The target is a DinB family protein from Mucilaginibacter: MKIPPTRKAIDEALDTYRALLDTIPDDQFDITPRDGSWSYAEVYSHILQATIGSTIAAERCANGTCGSTREGLTLVGRLALSLNYMPKVKATAEGAKIPVKKLTKEEARNLLIKCRGRLDTITDKIKDAPPHSKFKHSRFGMMNAAQWFKFILVHLKHHLRQVDRISSKLA

The starting design is a 64-residue minibinder: DEKEKEILELIEEAKEKAKKDGFSFSEFSKYLKELAKKKGIDFQDVFEFIFEKQDEYANLFYAI

Here is the predicted structure of the unmutated complex.
């Protein structure tokens, strides 16, 4: 994985999420679809909290404040990072480690800025991070700083496809 | 159960090909996806099966 291209792709994904806040109708942003799936507001809550959490995990690994292990990714983690593609497993809203909430658009904008600031803090630390310094992901297994950084990209793109489908569920 | 069997057989076939041809994990991943398509198996179902069952079938999934 090359860090500058990956960071650029993360920034492009965040820019897309930011621009969508201007095009999603205000009165639709927090509406729960009839099938009970997440509203736009809840998807933004999830991806922004997960991005911040992932930057914290990556930074801990880069600083050596994670445990050292040769234990690695689960098979699903290896596939996801290799294919840039995540399963549509229902991490139920109540099953997520951090509960989602219905953000306002202004809260989402502020969290997008915070995500960018966190990424600015950690991006230059990823290249030299100890490869065996790892932090656990509940589904993907033990991940080092570089793997956590790539996970941010894969996860943001995964949910962007979900966001694209919400409009048809509200029609 | 029939779907589970079909997915397990798909994974075993891909593992055998990967071992025979010396695939990297990237080549294995791409091959698995293409093999699923060829057999008419939705790759999302394969991926979800692995996610849900990887601990239960750990011996089957070793060495990929």
């Amino acid at each position: 994985m090359k860090i500058p291209p990956t960071r650029k792709a993360i920034d492009e994904a965040l820019d897309t999420y930011r621009a969508l806040l201007d095009t999603i109708p205000d009165d639709q942003f927090d509406i729960t679809p009839r099938d009970g799936s997440w509203s736009y507001a809840e998807v933004y809550s999830h991806i922004l909290q997960a991005t911040i959490g992932s930057t914290i995990a990556a930074e801990r690994c880069a600083n050596g404040t994670c445990g050292s292990t040769r234990e690695g990714l689960t098979l699903v983690g290896r596939l996801a990072l290799s294919l840039n593609y995540m399963p549509k497993v229902k991490a139920t809203a109540e099953g997520a480690k951090i509960p989602v909430k219905k953000l306002t658009k202004e809260e989402a904008r502020n969290l997008l800025i915070k995500c960018r600031g966190r990424l600015d803090t950690i991006t230059d630390k990823i290249k030299d991070a100890p490869p065996h310094s790892k932090f656990k992901h509940s589904r993907f297994g033990m991940m080092n700083a570089a793997q956590w950084f790539k996970f941010i990209l894969v996860h943001l793109k995964h949910h962007l496809r979900q966001v694209d489908r919400i409009s048809s569920k509200l029609a | 159960d029939e779907k589970e069997k079909e997915i397990l057989e798909l994974i075993e076939e891909a593992k055998e090909k990967a071992k025979k041809d010396g695939f990297s994990f990237s080549e294995f991943s791409k091959y698995l996806k293409e093999l699923a398509k060829k057999k008419g198996i939705d790759f999302q179902d394969v991926f979800e099966f692995i996610f849900e069952k990887q601990d239960e079938y750990a011996n089957l999934f070793y060495a990929i």

The site combines a largely hydrophobic helical patch on the target (L75, V76, R78, L79, A80, S82, L83) with loop residues including Y85, P87, K88, V89 and R139. Initially, binder helix 2 meets the patch through F25 and S29, while helix 3 spans patch and loops, using F43, Q44, F47, I50, F51, Q54 and F61. Below, residues numbered up to 64 are the binder's, and higher numbers are the target's. Every structure, gain, loss and neutral result here is a computational estimate, not a measurement.

Problem 1. In the model, does S26D/S29A tighten or loosen the complex?

Solution. It tightens the modelled complex and becomes the incumbent, the best design so far and the basis for the next round. On helix 2, S26 only grazes target S82, whereas D26 hydrogen-bonds to it. A29 keeps serine's contact with target L83, and its methyl group may suit leucine better. Either change could be responsible.

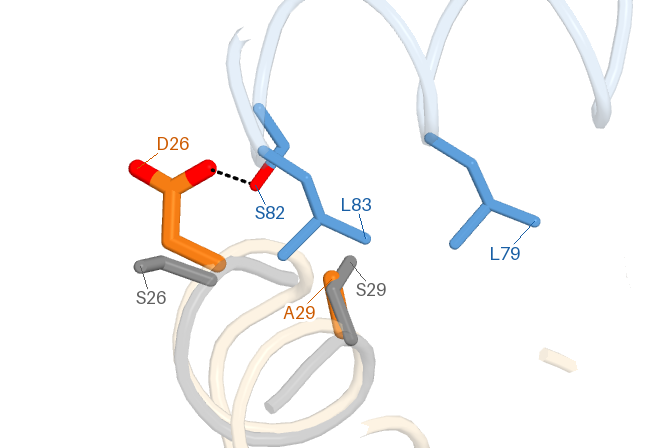
S26D and S29A beside target L79, S82 and L83, with old side chains gray, new ones orange and target residues blue. Dashes in these pictures mark polar contacts in a single prediction; the text follows the consensus of the predictions, so the two can differ.

Problem 2. Should I expect F25Y/D26S/A29S/Q54E to leave binding intact, or change it?

Solution. Expect a large change for the worse, so the incumbent stays. This round undoes the previous one and alters both F25, which lies against target L75, R78, L79 and S82, and Q54, which hydrogen-bonds to the V76 backbone. The variant cannot be placed reliably, so contacts cannot apportion the blame.

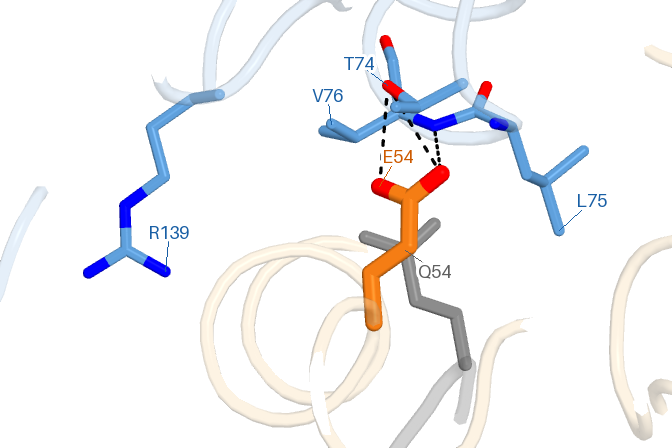
Q54E with target T74, L75, V76 and R139.

Problem 3. Could you tell me whether K5R improves affinity for the target?

Solution. No, predicted affinity is about steady, and K5 stays. Both side chains are positively charged, and neither makes lasting contact with the target from this position on helix 1.

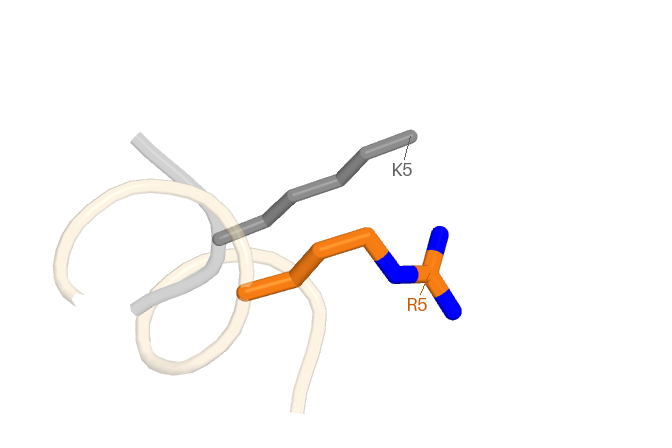
K5R, with no target residue near enough to draw.

Problem 4. Does A29Q/K30R/E48D/I50F tighten or loosen the modelled complex?

Solution. It loosens the modelled complex greatly and is dropped. In the incumbent, A29 and, more lightly, K30 touch target L83, E48 meets K88, and I50 rests against L75 and L79. Larger residues at 29 and 50 may crowd the leucines, but no trustworthy arrangement emerges to confirm this.

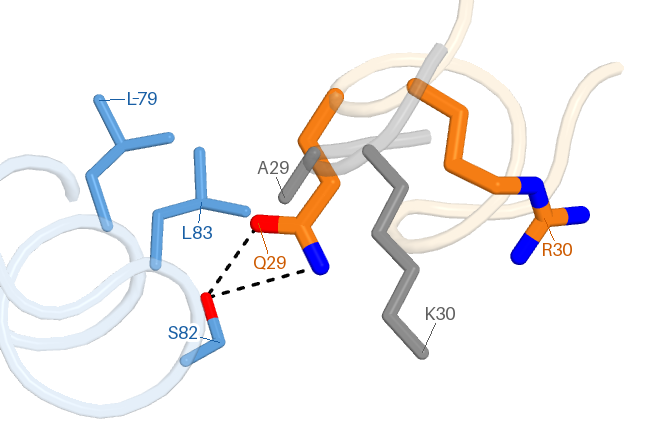
A29Q and K30R near target L79, S82 and L83.

Problem 5. Should I expect A58S to preserve binding or alter it?

Solution. Predicted binding is essentially intact, and the incumbent stands. Position 58 on helix 3 has no consistent target partner with or without the added hydroxyl.

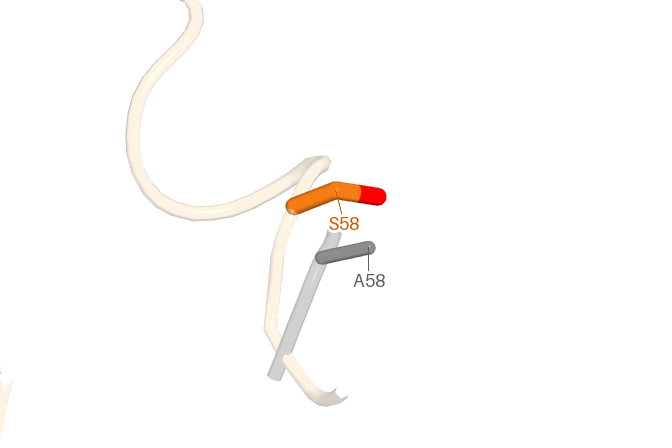
A58S, with no target residue within drawing range.

Problem 6. Does Q44E/E48R/F51M improve the binder's affinity?

Solution. Yes, predicted affinity improves, and all three helix 3 changes carry forward. E44 retains glutamine's hydrogen bonds to target Y85 and the K88 backbone, though both it and F47 lose touch with M86. Where E48 simply leans on K88, R48 hydrogen-bonds to its backbone. Flexible, nonpolar M51 keeps phenylalanine's contacts with V76, V89 and R139 and adds P87. A better fit to the loop is plausible, but no change is tested alone.

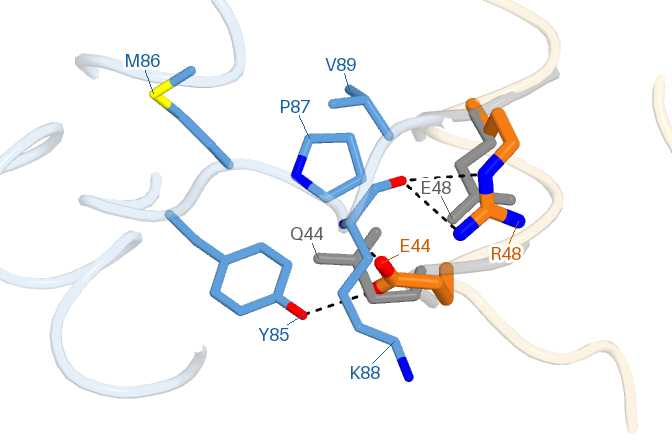
Q44E and E48R along target residues Y85 to V89.

Problem 7. In the model, does R48A/M51Q tighten or loosen the complex?

Solution. It loosens the modelled complex sharply, so R48 and M51 stay. Alanine cannot supply arginine's hydrogen bond to the target K88 backbone. Polar Q51 leaves V76, P87, V89 and R139 and merely brushes S82. The binder shifts, and E44, F47 and I50 also lose contacts, suggesting that one or both replaced residues help seat helix 3.

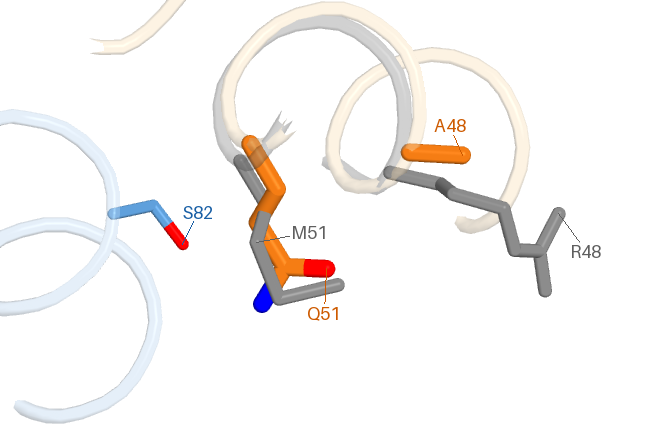
R48A and M51Q with target S82, the old binder overlaid on the new pose.

Problem 8. Should I expect E44A to leave binding intact, or change it?

Solution. Expect it to stay about intact; the incumbent keeps E44. Alanine gives up the hydrogen bonds to target Y85 and the K88 backbone and only skims Y85 and P87. M51 loses P87 and Q54 its bond to the L75 backbone, but F43 now reaches Y85 and R48 reaches P87, which may compensate.

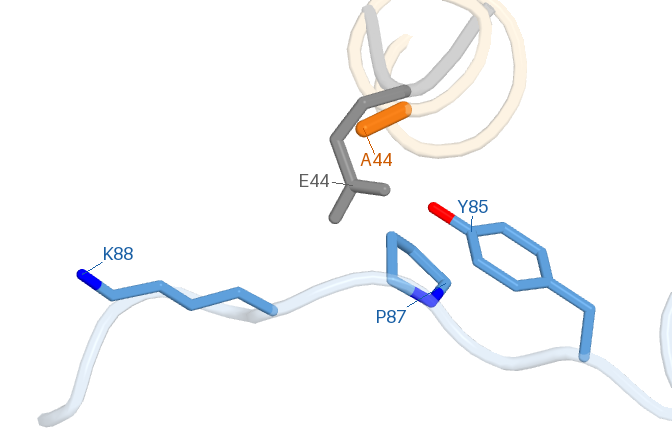
E44A beside target Y85, P87 and K88.

Problem 9. Could you tell me whether F25Y/F47L/R48D improves affinity?

Solution. No, predicted affinity drops steeply, and the changes are discarded. F25 gains a hydroxyl beside the target helix, F47 loses the ring that covers target L79, A80, Y85 and P87, and short, acidic aspartate replaces the arginine bonded to the K88 backbone. Any could hurt, but the model finds no dependable placement to show which.

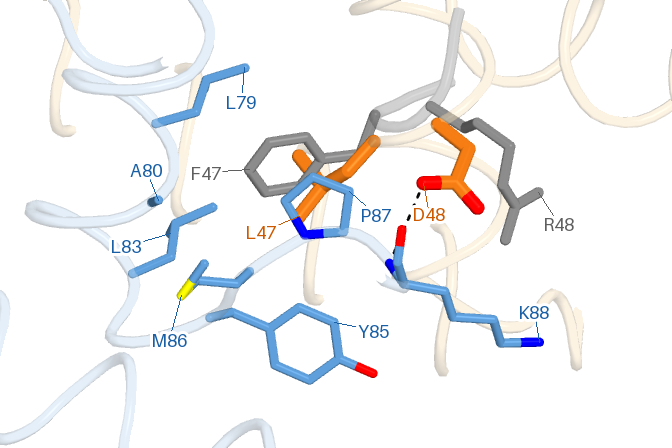
F47L and R48D with target residues including L79, A80, Y85, P87 and K88.

Problem 10. Does K33R tighten or loosen the computed complex?

Solution. Neither; computed binding is about the same, and the change is not kept. On helix 2, K33 has no stable partner, while R33 hydrogen-bonds to the target L83 backbone. Losses elsewhere may offset this: E44 stops packing against Y85, and Q54 loses its L75 backbone bond and its packing against V76.

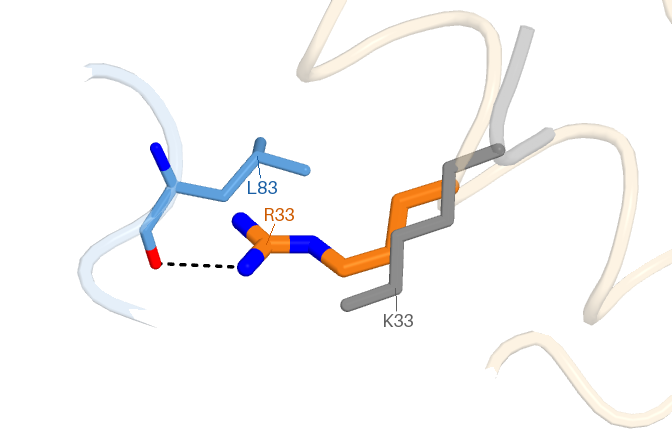
K33R next to target L83.

Problem 11. Should I expect I11Y/K30H/K33R/Q54E to preserve binding or alter it?

Solution. Expect a change for the better, giving a new incumbent. H30 and R33 both lie against target L83, which the lysines touched lightly at most. Y11 brings helix 1 into faint contact with L75, and Y62 also settles there. Meanwhile E54 loses glutamine's backbone hydrogen bonds to L75 and V76, and E44 its packing against Y85. Fuller cover of the leucines may outweigh these losses, though the credit belongs to the set.

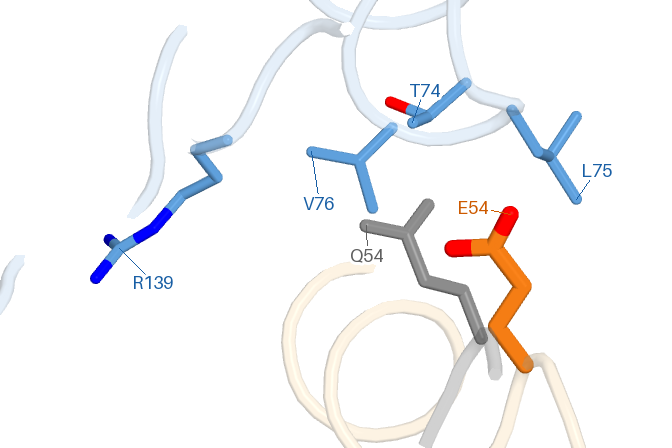
Q54E near target T74, L75, V76 and R139.

Problem 12. Does A29M/M51I/E54I improve affinity for the target?

Solution. No, predicted affinity falls a long way, and the incumbent holds. Methionine adds bulk where A29 meets target L83, branched isoleucine replaces flexible M51 against V76, P87 and R139, and I54 removes a charge near T74, L75 and V76. Poor shape matching is possible, but the variant's placement is too uncertain to tell.

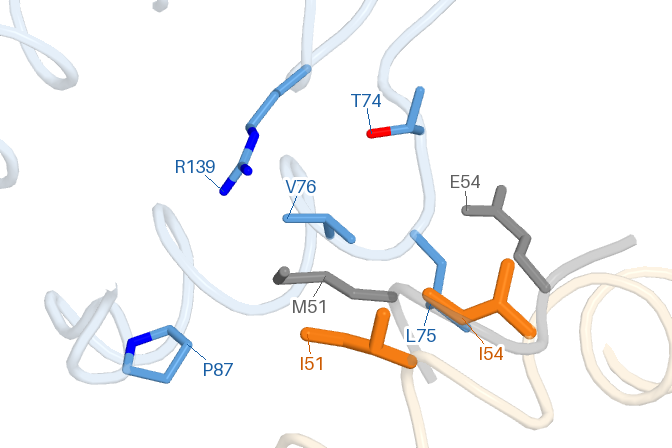
M51I and E54I with target T74, L75, V76, P87 and R139.

Problem 13. In the model, does D26S/A29M/I50F tighten or loosen the complex?

Solution. The modelled complex is much looser, and nothing carries forward. The round removes the aspartate bonded to target S82 and enlarges residues facing L83, L75 and L79. No reliable structure results, so crowding remains an inference, though round 4 also enlarges positions 29 and 50 and fares similarly.

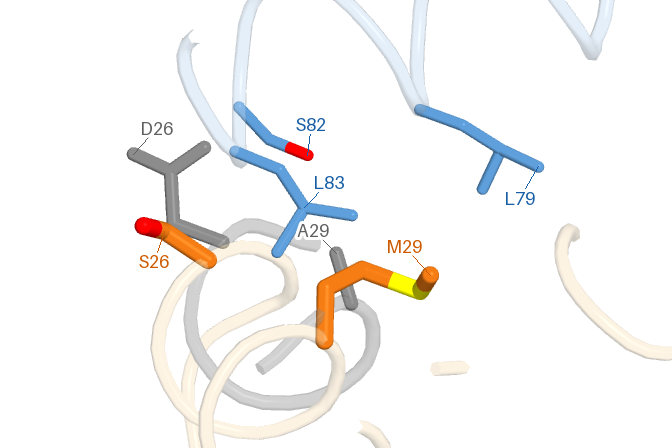
D26S and A29M beside target L79, S82 and L83.

Problem 14. Should I expect D26F/A29V/R33F/E44Q to leave binding intact, or change it?

Solution. Expect far worse binding; the incumbent remains. Phenylalanine cannot reproduce the D26 hydrogen bond to target S82, and V29 and F33 reshape the surface facing L83. Q44 restores a residue that earlier bonded to Y85, so helix 2 seems the likelier culprit, although the new contacts cannot be modelled with confidence.

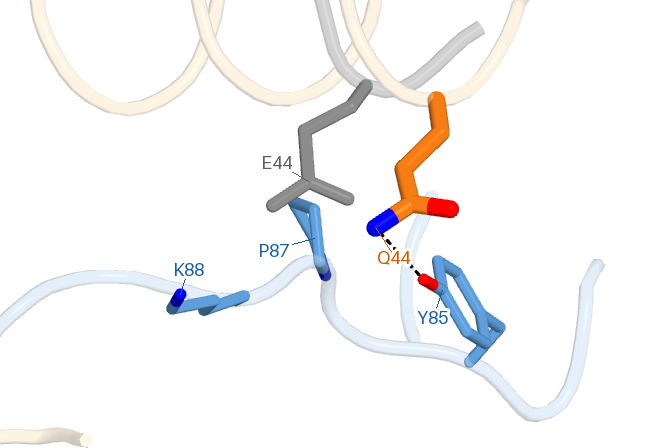
E44Q with target Y85, P87 and K88.

Problem 15. Could you tell me whether F25Y alone improves affinity?

Solution. No, predicted affinity drops greatly, and F25 stays. Phenylalanine contacts target L75, R78, L79 and S82, but tyrosine keeps only R78. F61 and Y62 also lose L75, and new contacts from Y11, A29 and E54 do not make up the difference. The hydroxyl probably fits poorly in this largely nonpolar spot, which could also account for rounds 2 and 9.

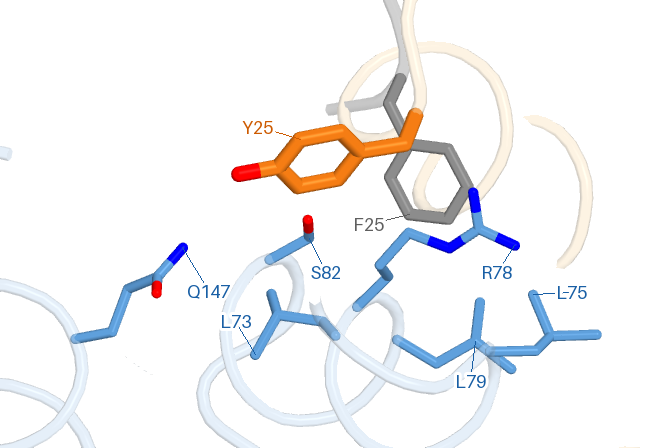
F25Y among target L73, L75, R78, L79, S82 and Q147.

Problem 16. On the present incumbent, does E44A tighten or loosen the modelled complex?

Solution. It tightens the modelled complex and is kept. Alanine again surrenders the hydrogen bonds to target Y85 and the K88 backbone, and F43 again reaches Y85. This time Y11 settles against L75, and I50 trades L79 for V76. The small residue may let the binder seat better. Since the same change is neutral in round 8, its benefit appears to depend on the changes from round 11.

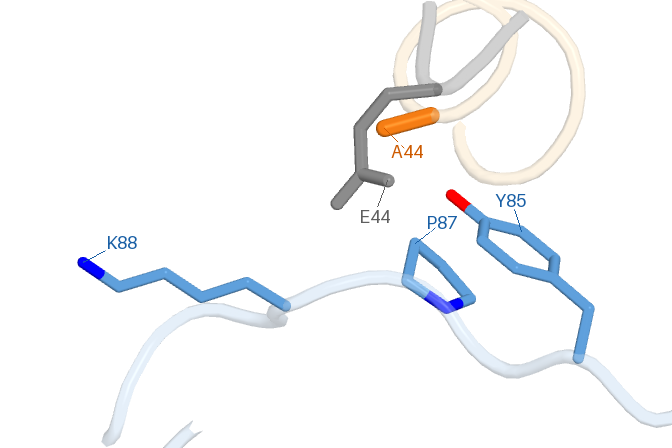
E44A near target Y85, P87 and K88.

The best design overall comes from round 16: DEKEKEILELYEEAKEKAKKDGFSFDEFAHYLRELAKKKGIDFADVFRFIMEKEDEYANLFYAI

It carries I11Y/S26D/S29A/K30H/K33R/Q44A/E48R/F51M/Q54E relative to the start, has a confidently modelled interface, and is predicted to bind far better.

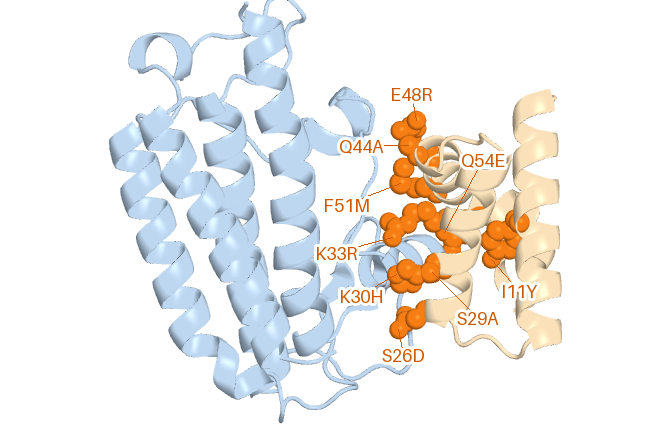
The whole final complex, with the target pale blue, the binder pale orange and side chains that differ from the start as orange spheres.

The predictions favor broad nonpolar coverage of this target, edged with hydrogen bonds. Binder F25 lies along the target helix, and F47 bridges helix and loop. Y11, I50, F61 and Y62 gather around target L75, while A29, H30, R33 and F43 surround L83. Phenylalanine at 25 has the most direct support. Evidence from grouped changes favors a small residue at 29, aspartate at 26 to bond with target S82, arginine at 48 to reach the K88 backbone, and flexible, nonpolar methionine at 51 against V76 and R139. Hydrogen bonds from 44 and 54 appear dispensable, and alanine is preferred at 44 in the final setting.

The predictions argue against tyrosine at 25. Less certainly, because these changes come only in combinations, they also disfavor extra bulk at 29 or 50, phenylalanine at 26 or 33, leucine at 47, short side chains at 48, glutamine at 51, and isoleucine at 51 or 54.